Engineer: The target is tRNA pseudouridine synthase A from Caulobacter vibrioides.

Target sequence: MPRYRLLVEYDGRPYAGFQAQATLPSVQGAIEAAVKAFCGQEVRIAAAGRTDTGVHATGQVVHVDLDKDWPAQTVFNALNAHLTREAVSILSAEVAEEGWHARFSANERRYLYRILNRRAPPALDKGRVWHMKKDLDHEAMHAAAQHLIGLHDFTTFRDMHCQSKSPVKTLDVARVRRVGEEIHLDFEARSFLHRQVRSMTGTLVEVGAGRWTVDDVKAALEARDRRECGPVAPADGLYLVGVGYGD

Starting minibinder: QTAIEKLEEELIELVEEYEENGEDIEDFLDILLDAFVTMVEVNPLSKEEEQELFKFFMEFVREAEKYYENN

Predicted complex (target, then binder):
Amino acid sequence: MPRYRLLVEYDGRPYAGFQAQATLPSVQGAIEAAVKAFCGQEVRIAAAGRTDTGVHATGQVVHVDLDKDWPAQTVFNALNAHLTREAVSILSAEVAEEGWHARFSANERRYLYRILNRRAPPALDKGRVWHMKKDLDHEAMHAAAQHLIGLHDFTTFRDMHCQSKSPVKTLDVARVRRVGEEIHLDFEARSFLHRQVRSMTGTLVEVGAGRWTVDDVKAALEARDRRECGPVAPADGLYLVGVGYGD
Amino acid sequence: QTAIEKLEEELIELVEEYEENGEDIEDFLDILLDAFVTMVEVNPLSKEEEQELFKFFMEFVREAEKYYENN
């Protein structure tokens, strides 16, 4: 049974997250329905990241196992033809190598967070950025983000305690840049705790607004206490932009 | 019966339990992978040992997927 690797883009706003649910629309459900419409096969796809309600992606990776050996270009064209009414697009399709798994072979996830830092609210990017009227000090935010890089106990930045998963994670990249009227935060790691990226973003914004010092982020991390976390950033600005499978 | 064979049997029993309870096998596999990655980060292994551990995990993922497809 051939496995197809799909690169997927989606707007998260119409969906109650990536993962399929009994009654609510999901990105997974949209793709699975497109497969059924294409070839009649009922499937369960696997994804590298299960993004929450309202979270977007420009580089989600999924896999699907099909009964027939379809050319990858045929899968690409057919799925997109059946997704025309959805906010989901297949950017590429290819036949996966044996033993590859979209979720468990992944050794890196890359996120972008977009803040629109200007007085006027967004029009074209409404629901796709976090609008912040107050001028933010992106250099202080970047300096504070450096405290988060490396192997740490990230209990402070976990929105919901899960005793079955270790809060000990390695954060590989944490970067803050100003890009025109936007501030972009980039985070890269093998995996993240639930809402970790949004929790770190919300905390760094406290630094950018001058309510926290750069060193307050280090103190919050070392406290290992959720109550020391800044407010959780909204889903609106968060994008899964890429997944790495090793080199 | 070797210790590795006993471990594999116990892991399969846990998969069966998850399936019987209607739980998502991917959540179990996420937790298992998280434990392996954490162990490697805290107690560095040789590259060869890390590769062998990851190969064992991926083989187990394959066996768990077959179980869910057959039930």

Analyst: The complexes are modeled, and every binding outcome is a prediction drawn from them.

Engineer: The first round changes the binder by L33Y/F36Y/E41Q/F54H. How does it do?

Analyst: It ranks better and becomes the reference. On helix 2, Tyr33 keeps leucine's contact with target Phe104 and, having a hydroxyl, adds hydrogen bonds to target Arg109 and the Ala106 backbone. Tyr36 grazes target Arg190, while Gln41 lies against target Lys169 and Thr170. On helix 3, His54 turns a glancing contact into a hydrogen bond to the target's Phe104 backbone. The new bonds plausibly help, but no change is isolated.

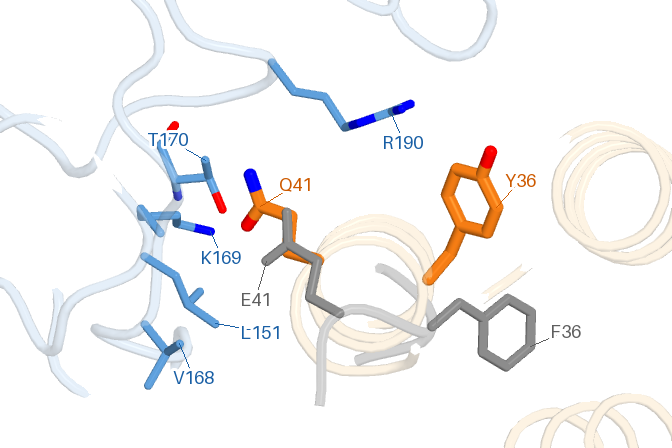
E41Q and F36Y near target Lys169, Thr170 and Arg190, with old side chains gray, new ones orange and target residues blue. In every panel, a dashed line is a polar contact in that particular model; a bond that most other predictions lack is treated as absent in the text.

Engineer: What about D34Y/V37S/H54Y?

Analyst: That ranks far worse, with no reliable binding position. In the reference, Asp34 pairs with target Lys169, Val37 rests on target Arg190, and His54 bonds to the target backbone. Losing any of these could matter.

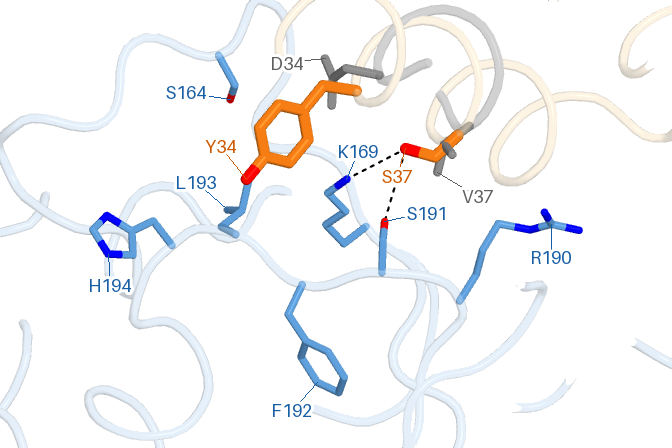
D34Y and V37S near target Ser164, Lys169 and Arg190.

Engineer: And D30Y/D34N/Q41W/F57Y?

Analyst: It ranks far lower, and its placement is uncertain. It removes the acids that pair with target Arg50, Arg103 and Lys169, enlarges Gln41, and adds a hydroxyl to a ring facing target Phe104. Lost charge pairing is one likely cause.

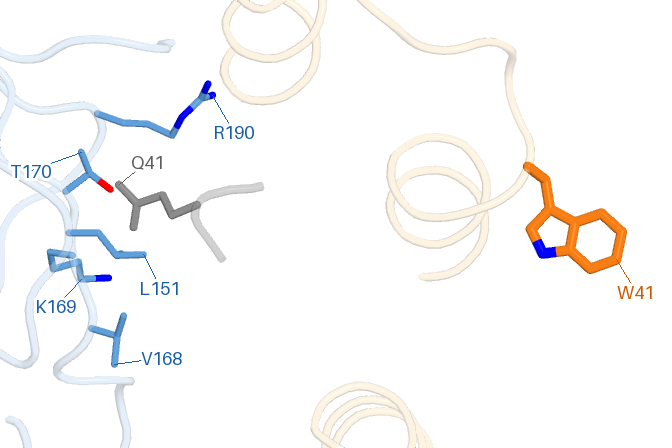
Q41W laid onto the earlier design's pose, near target Leu151, Lys169 and Thr170.

Engineer: How does Y36F/V61A fare?

Analyst: It is inferior by the score. Phe36 loses the light touch on target Arg190, and the smaller Ala61 on helix 3 no longer holds target Phe104. The binder's Tyr33 also loses its bond to target Arg109, though salt bridges form elsewhere.

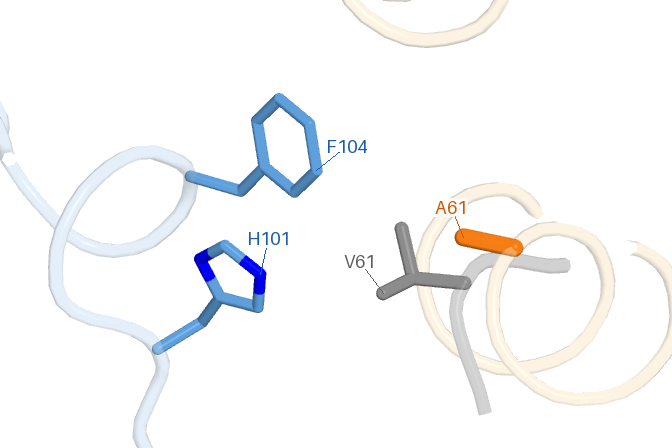
V61A beside target His101 and Phe104.

Engineer: What about I12E/Y36F/V61A?

Analyst: This ranks higher, and all three changes enter the reference. Only I12E separates it from the previous round, yet that helix 1 position has no steady target contact before or after. Here Ala61 does reach target Phe104, and binder Asp24 and Glu26 gain contacts with target Gln19, while contacts with target Ser166 fade. The effect of Glu12 appears indirect, and the contacts don't explain it.

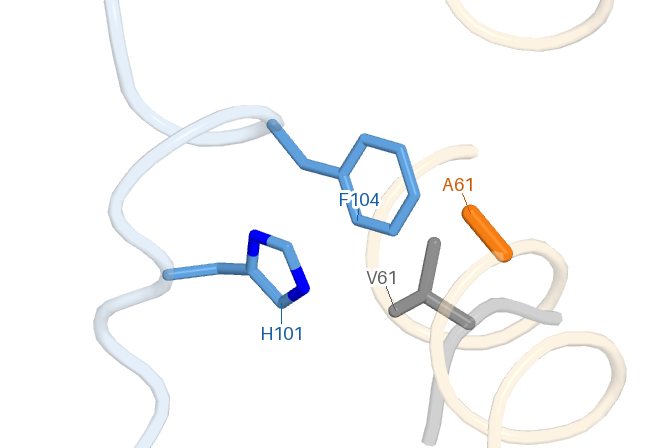
V61A with target His101 and Phe104.

Engineer: Next is E17D/L29K/A61L.

Analyst: It is predicted to weaken binding greatly. On helix 1, the shorter Asp17 loses the salt bridge to target Lys165. On helix 2, Lys29 keeps target Phe104 but loses target Arg103, whose positive charge may repel it. Leu61 still meets target Phe104.

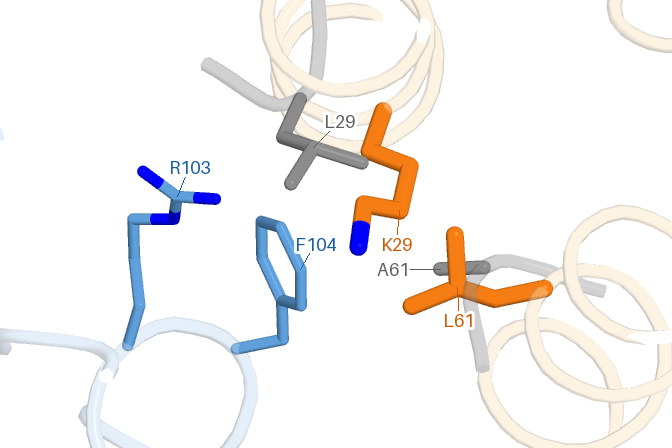
L29K and A61L near target Arg103 and Phe104.

Engineer: And L14F/L29P/F57L?

Analyst: It ranks far worse, without a dependable complex. In the reference, Leu14 on helix 1 touches target Lys165, while Leu29 and Phe57 both meet target Phe104. Proline may disrupt helix 2, though the other changes could contribute.

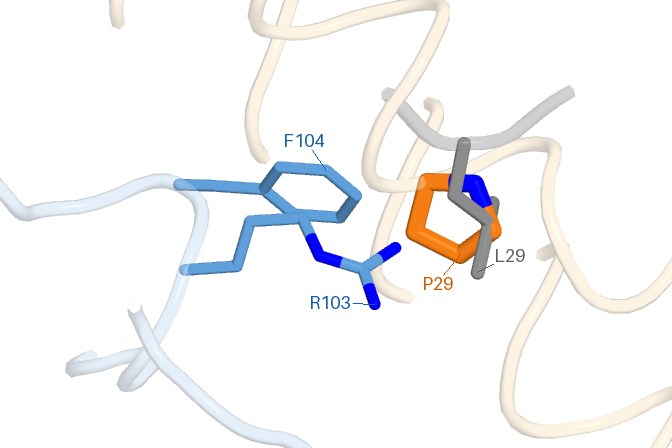
L29P laid onto the earlier design's pose, beside target Arg103 and Phe104.

Engineer: What does I25F/I31R do?

Analyst: It is superior by the score, so both helix 2 changes carry forward. Phe25 lies against target Arg44, which isoleucine only brushed, and an aromatic face suits arginine's flat end. Arg31 trades packing on target Lys165 for a positive charge near it, which looks unfavorable. Neither change is tested alone.

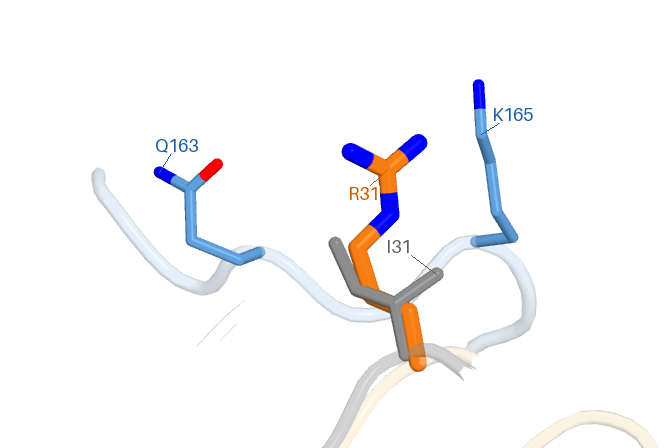
I31R near target Gln163 and Lys165.

Engineer: How about Y33F/F57A?

Analyst: The pair ranks far lower, and the binder cannot be placed with confidence. It removes the hydroxyl that bonds to target Ala106 and Arg109, along with the helix 3 ring that covers target Phe104. Either loss could be responsible.

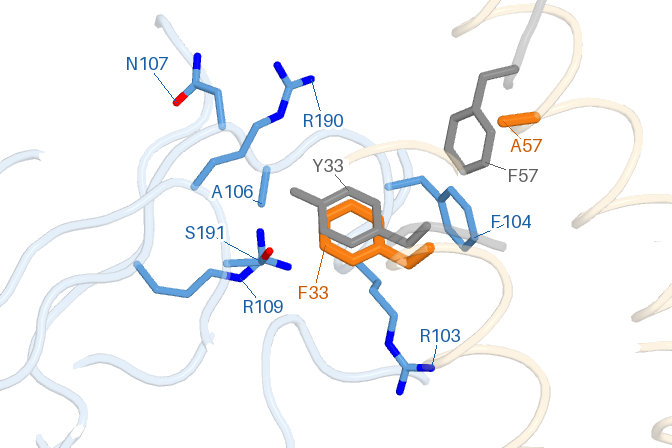
Y33F and F57A near target Phe104, Ala106 and Arg109.

Engineer: And E17K/F25V/L29I/Y33F?

Analyst: Predicted binding weakens sharply. Lys17 reverses a charge and loses target Lys165, Val25 falls short of target Arg44, and Ile29 loses target Arg103. Phe33 keeps its packing but loses tyrosine's hydrogen bonds. The cost may be spread across these changes.

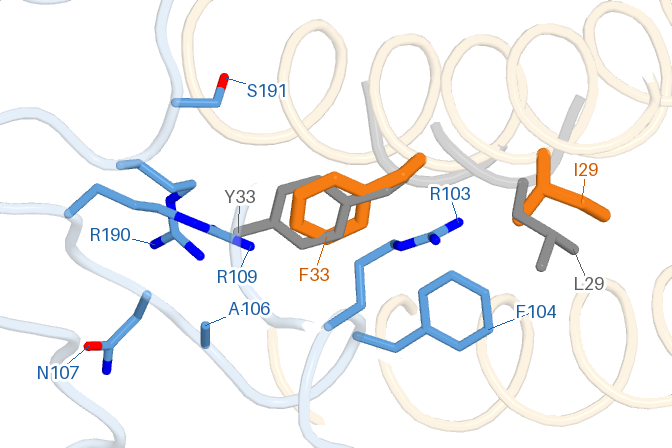
Y33F and L29I near target Arg103, Phe104 and Arg109.

Engineer: What happens with E50T/E65R?

Analyst: It is far inferior by the score, with no trustworthy arrangement. In the reference's helix 3, Glu50 pairs with target Arg190 and Glu65 bonds to target His101. Removing both acids and adding an arginine probably suits this basic surface poorly.

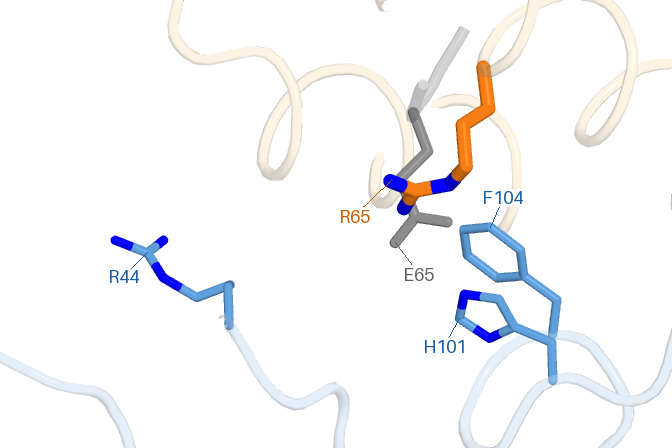
E65R near target Arg44, His101 and Phe104.

Engineer: Then F25Y/D30Q?

Analyst: That ranks lower. Asp30 on helix 2 forms salt bridges with target Arg50 and Arg103, whereas neutral Gln30 only skims them. Tyr25 also has less contact with target Arg44 than phenylalanine does. Both losses plausibly count.

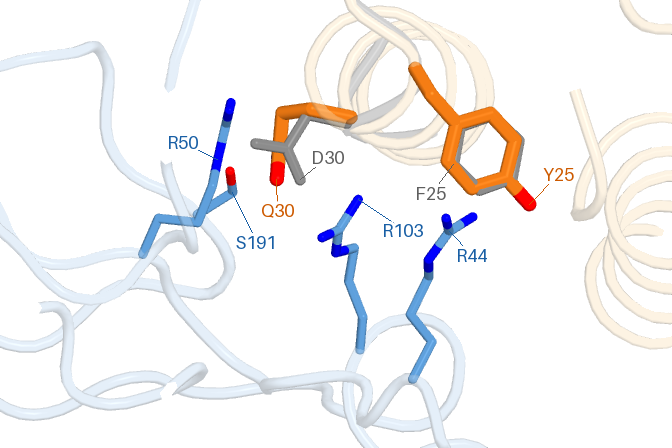
D30Q and F25Y near target Arg44, Arg50 and Arg103.

Engineer: How does L29W/Q41Y/E69Y compare?

Analyst: It ranks far worse. The larger rings do find contacts: Trp29 reaches target Ala46 and His101, Tyr41 spreads over target Leu151, Val168 and Thr170, and Tyr69 on helix 3 adds hydrogen bonds to target Arg44. However, binder Phe25 loses its packing on that arginine, and binder Asp24 and Glu26 lose salt bridges. The added bulk may displace more useful interactions.

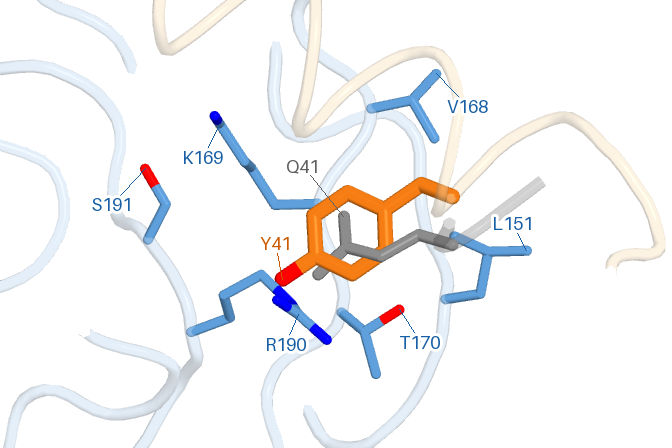
Q41Y near target Leu151, Val168, Lys169 and Thr170.

Engineer: What about V42S/F57E?

Analyst: It is predicted to weaken binding considerably. Position 42 on helix 2 only grazes target Val168 either way. Glu57 still meets target Phe104, but a carboxylate is probably a poor substitute for a ring there. Binder Glu50 also loses its salt bridge, and His54 its hydrogen bond.

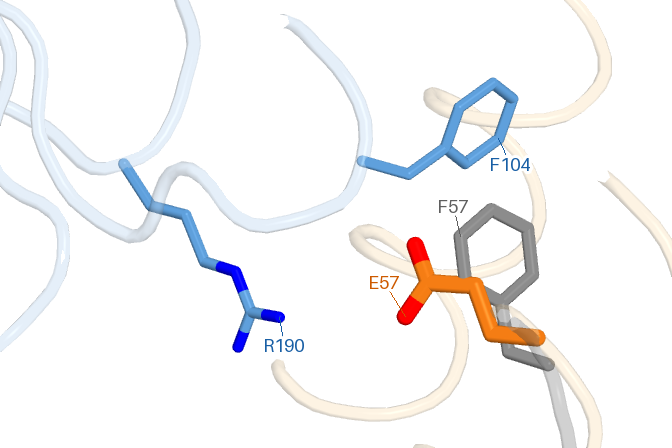
F57E near target Phe104 and Arg190.

Engineer: And I4E/R62M?

Analyst: This ranks better and becomes the reference. On helix 3, Met62 gives up arginine's bond to the target's Gly99 backbone and settles against target His101. Binder Met58 gains target Ser105, and binder Asp27 gains target Gln163. Position 4 on helix 1 has no lasting target contact in either form. Both changes make the binder more negative, which may suit this site.

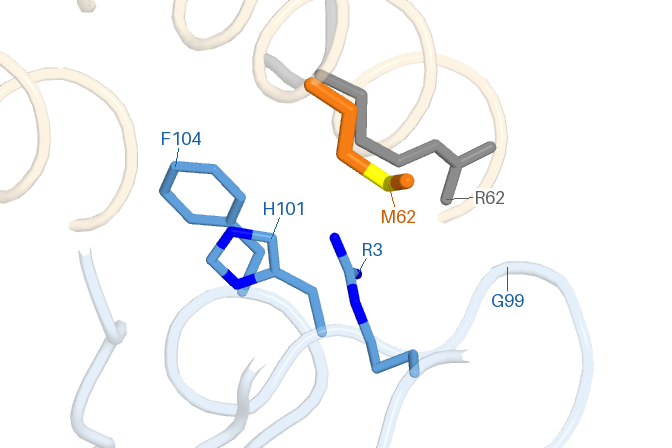
R62M near target Gly99, His101 and Phe104.

Engineer: What does D34P/F57L give?

Analyst: It ranks far lower, leaving the binding position unresolved. Proline removes the acid that engages target Ser164 and Lys169 and may distort helix 2. Leucine takes an aromatic partner away from target Phe104. Their effects can't be separated.

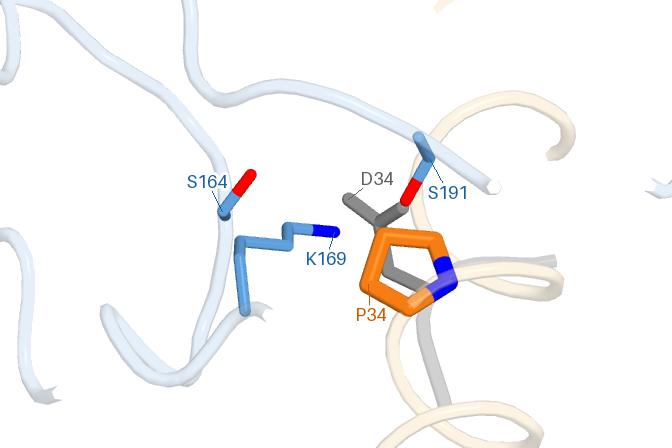
D34P laid onto the earlier design's pose, near target Ser164 and Lys169.

Engineer: Which design is best overall?

Analyst: The one carrying I4E/I12E/I25F/I31R/L33Y/E41Q/F54H/V61A/R62M, with position 36 back to phenylalanine. It ranks far better than the start, and its predicted interface is confident.

Final sequence: QTAEEKLEEELEELVEEYEENGEDFEDFLDRLYDAFVTMVQVNPLSKEEEQELHKFFMEFAMEAEKYYENN

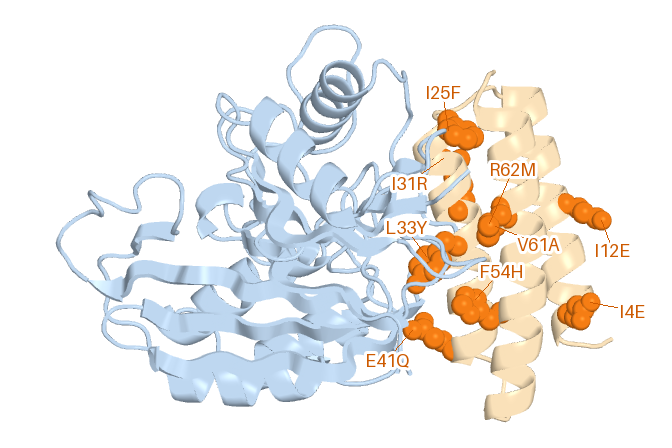
The whole final complex, with the target pale blue, the binder pale orange and side chains that differ from the start as orange spheres.

Engineer: So what does this target want from a binder?

Analyst: The predictions favor a hydrophobic cradle for target Phe104, made of binder Leu29, Tyr33, Phe57, Met58 and Ala61, with Tyr33 and His54 adding hydrogen bonds to the nearby target backbone. They also favor Phe25 against target Arg44 and Met62 against target His101.

Around that core, they favor acids facing the target's positive charges: binder Asp24, Glu26, Asp27 and Asp30 around target Arg50 and Arg103; Glu65 and Glu69 at target Arg44; Glu17 at target Lys165; Asp34 at target Lys169; and Glu50 at target Arg190.

Designs rank lower when they remove interface acids, replace Phe57, drop Tyr33's hydroxyl, put proline in helix 2 or crowd the interface with several large rings. Because the changes come in groups, these lessons are firmer as patterns than for any single position.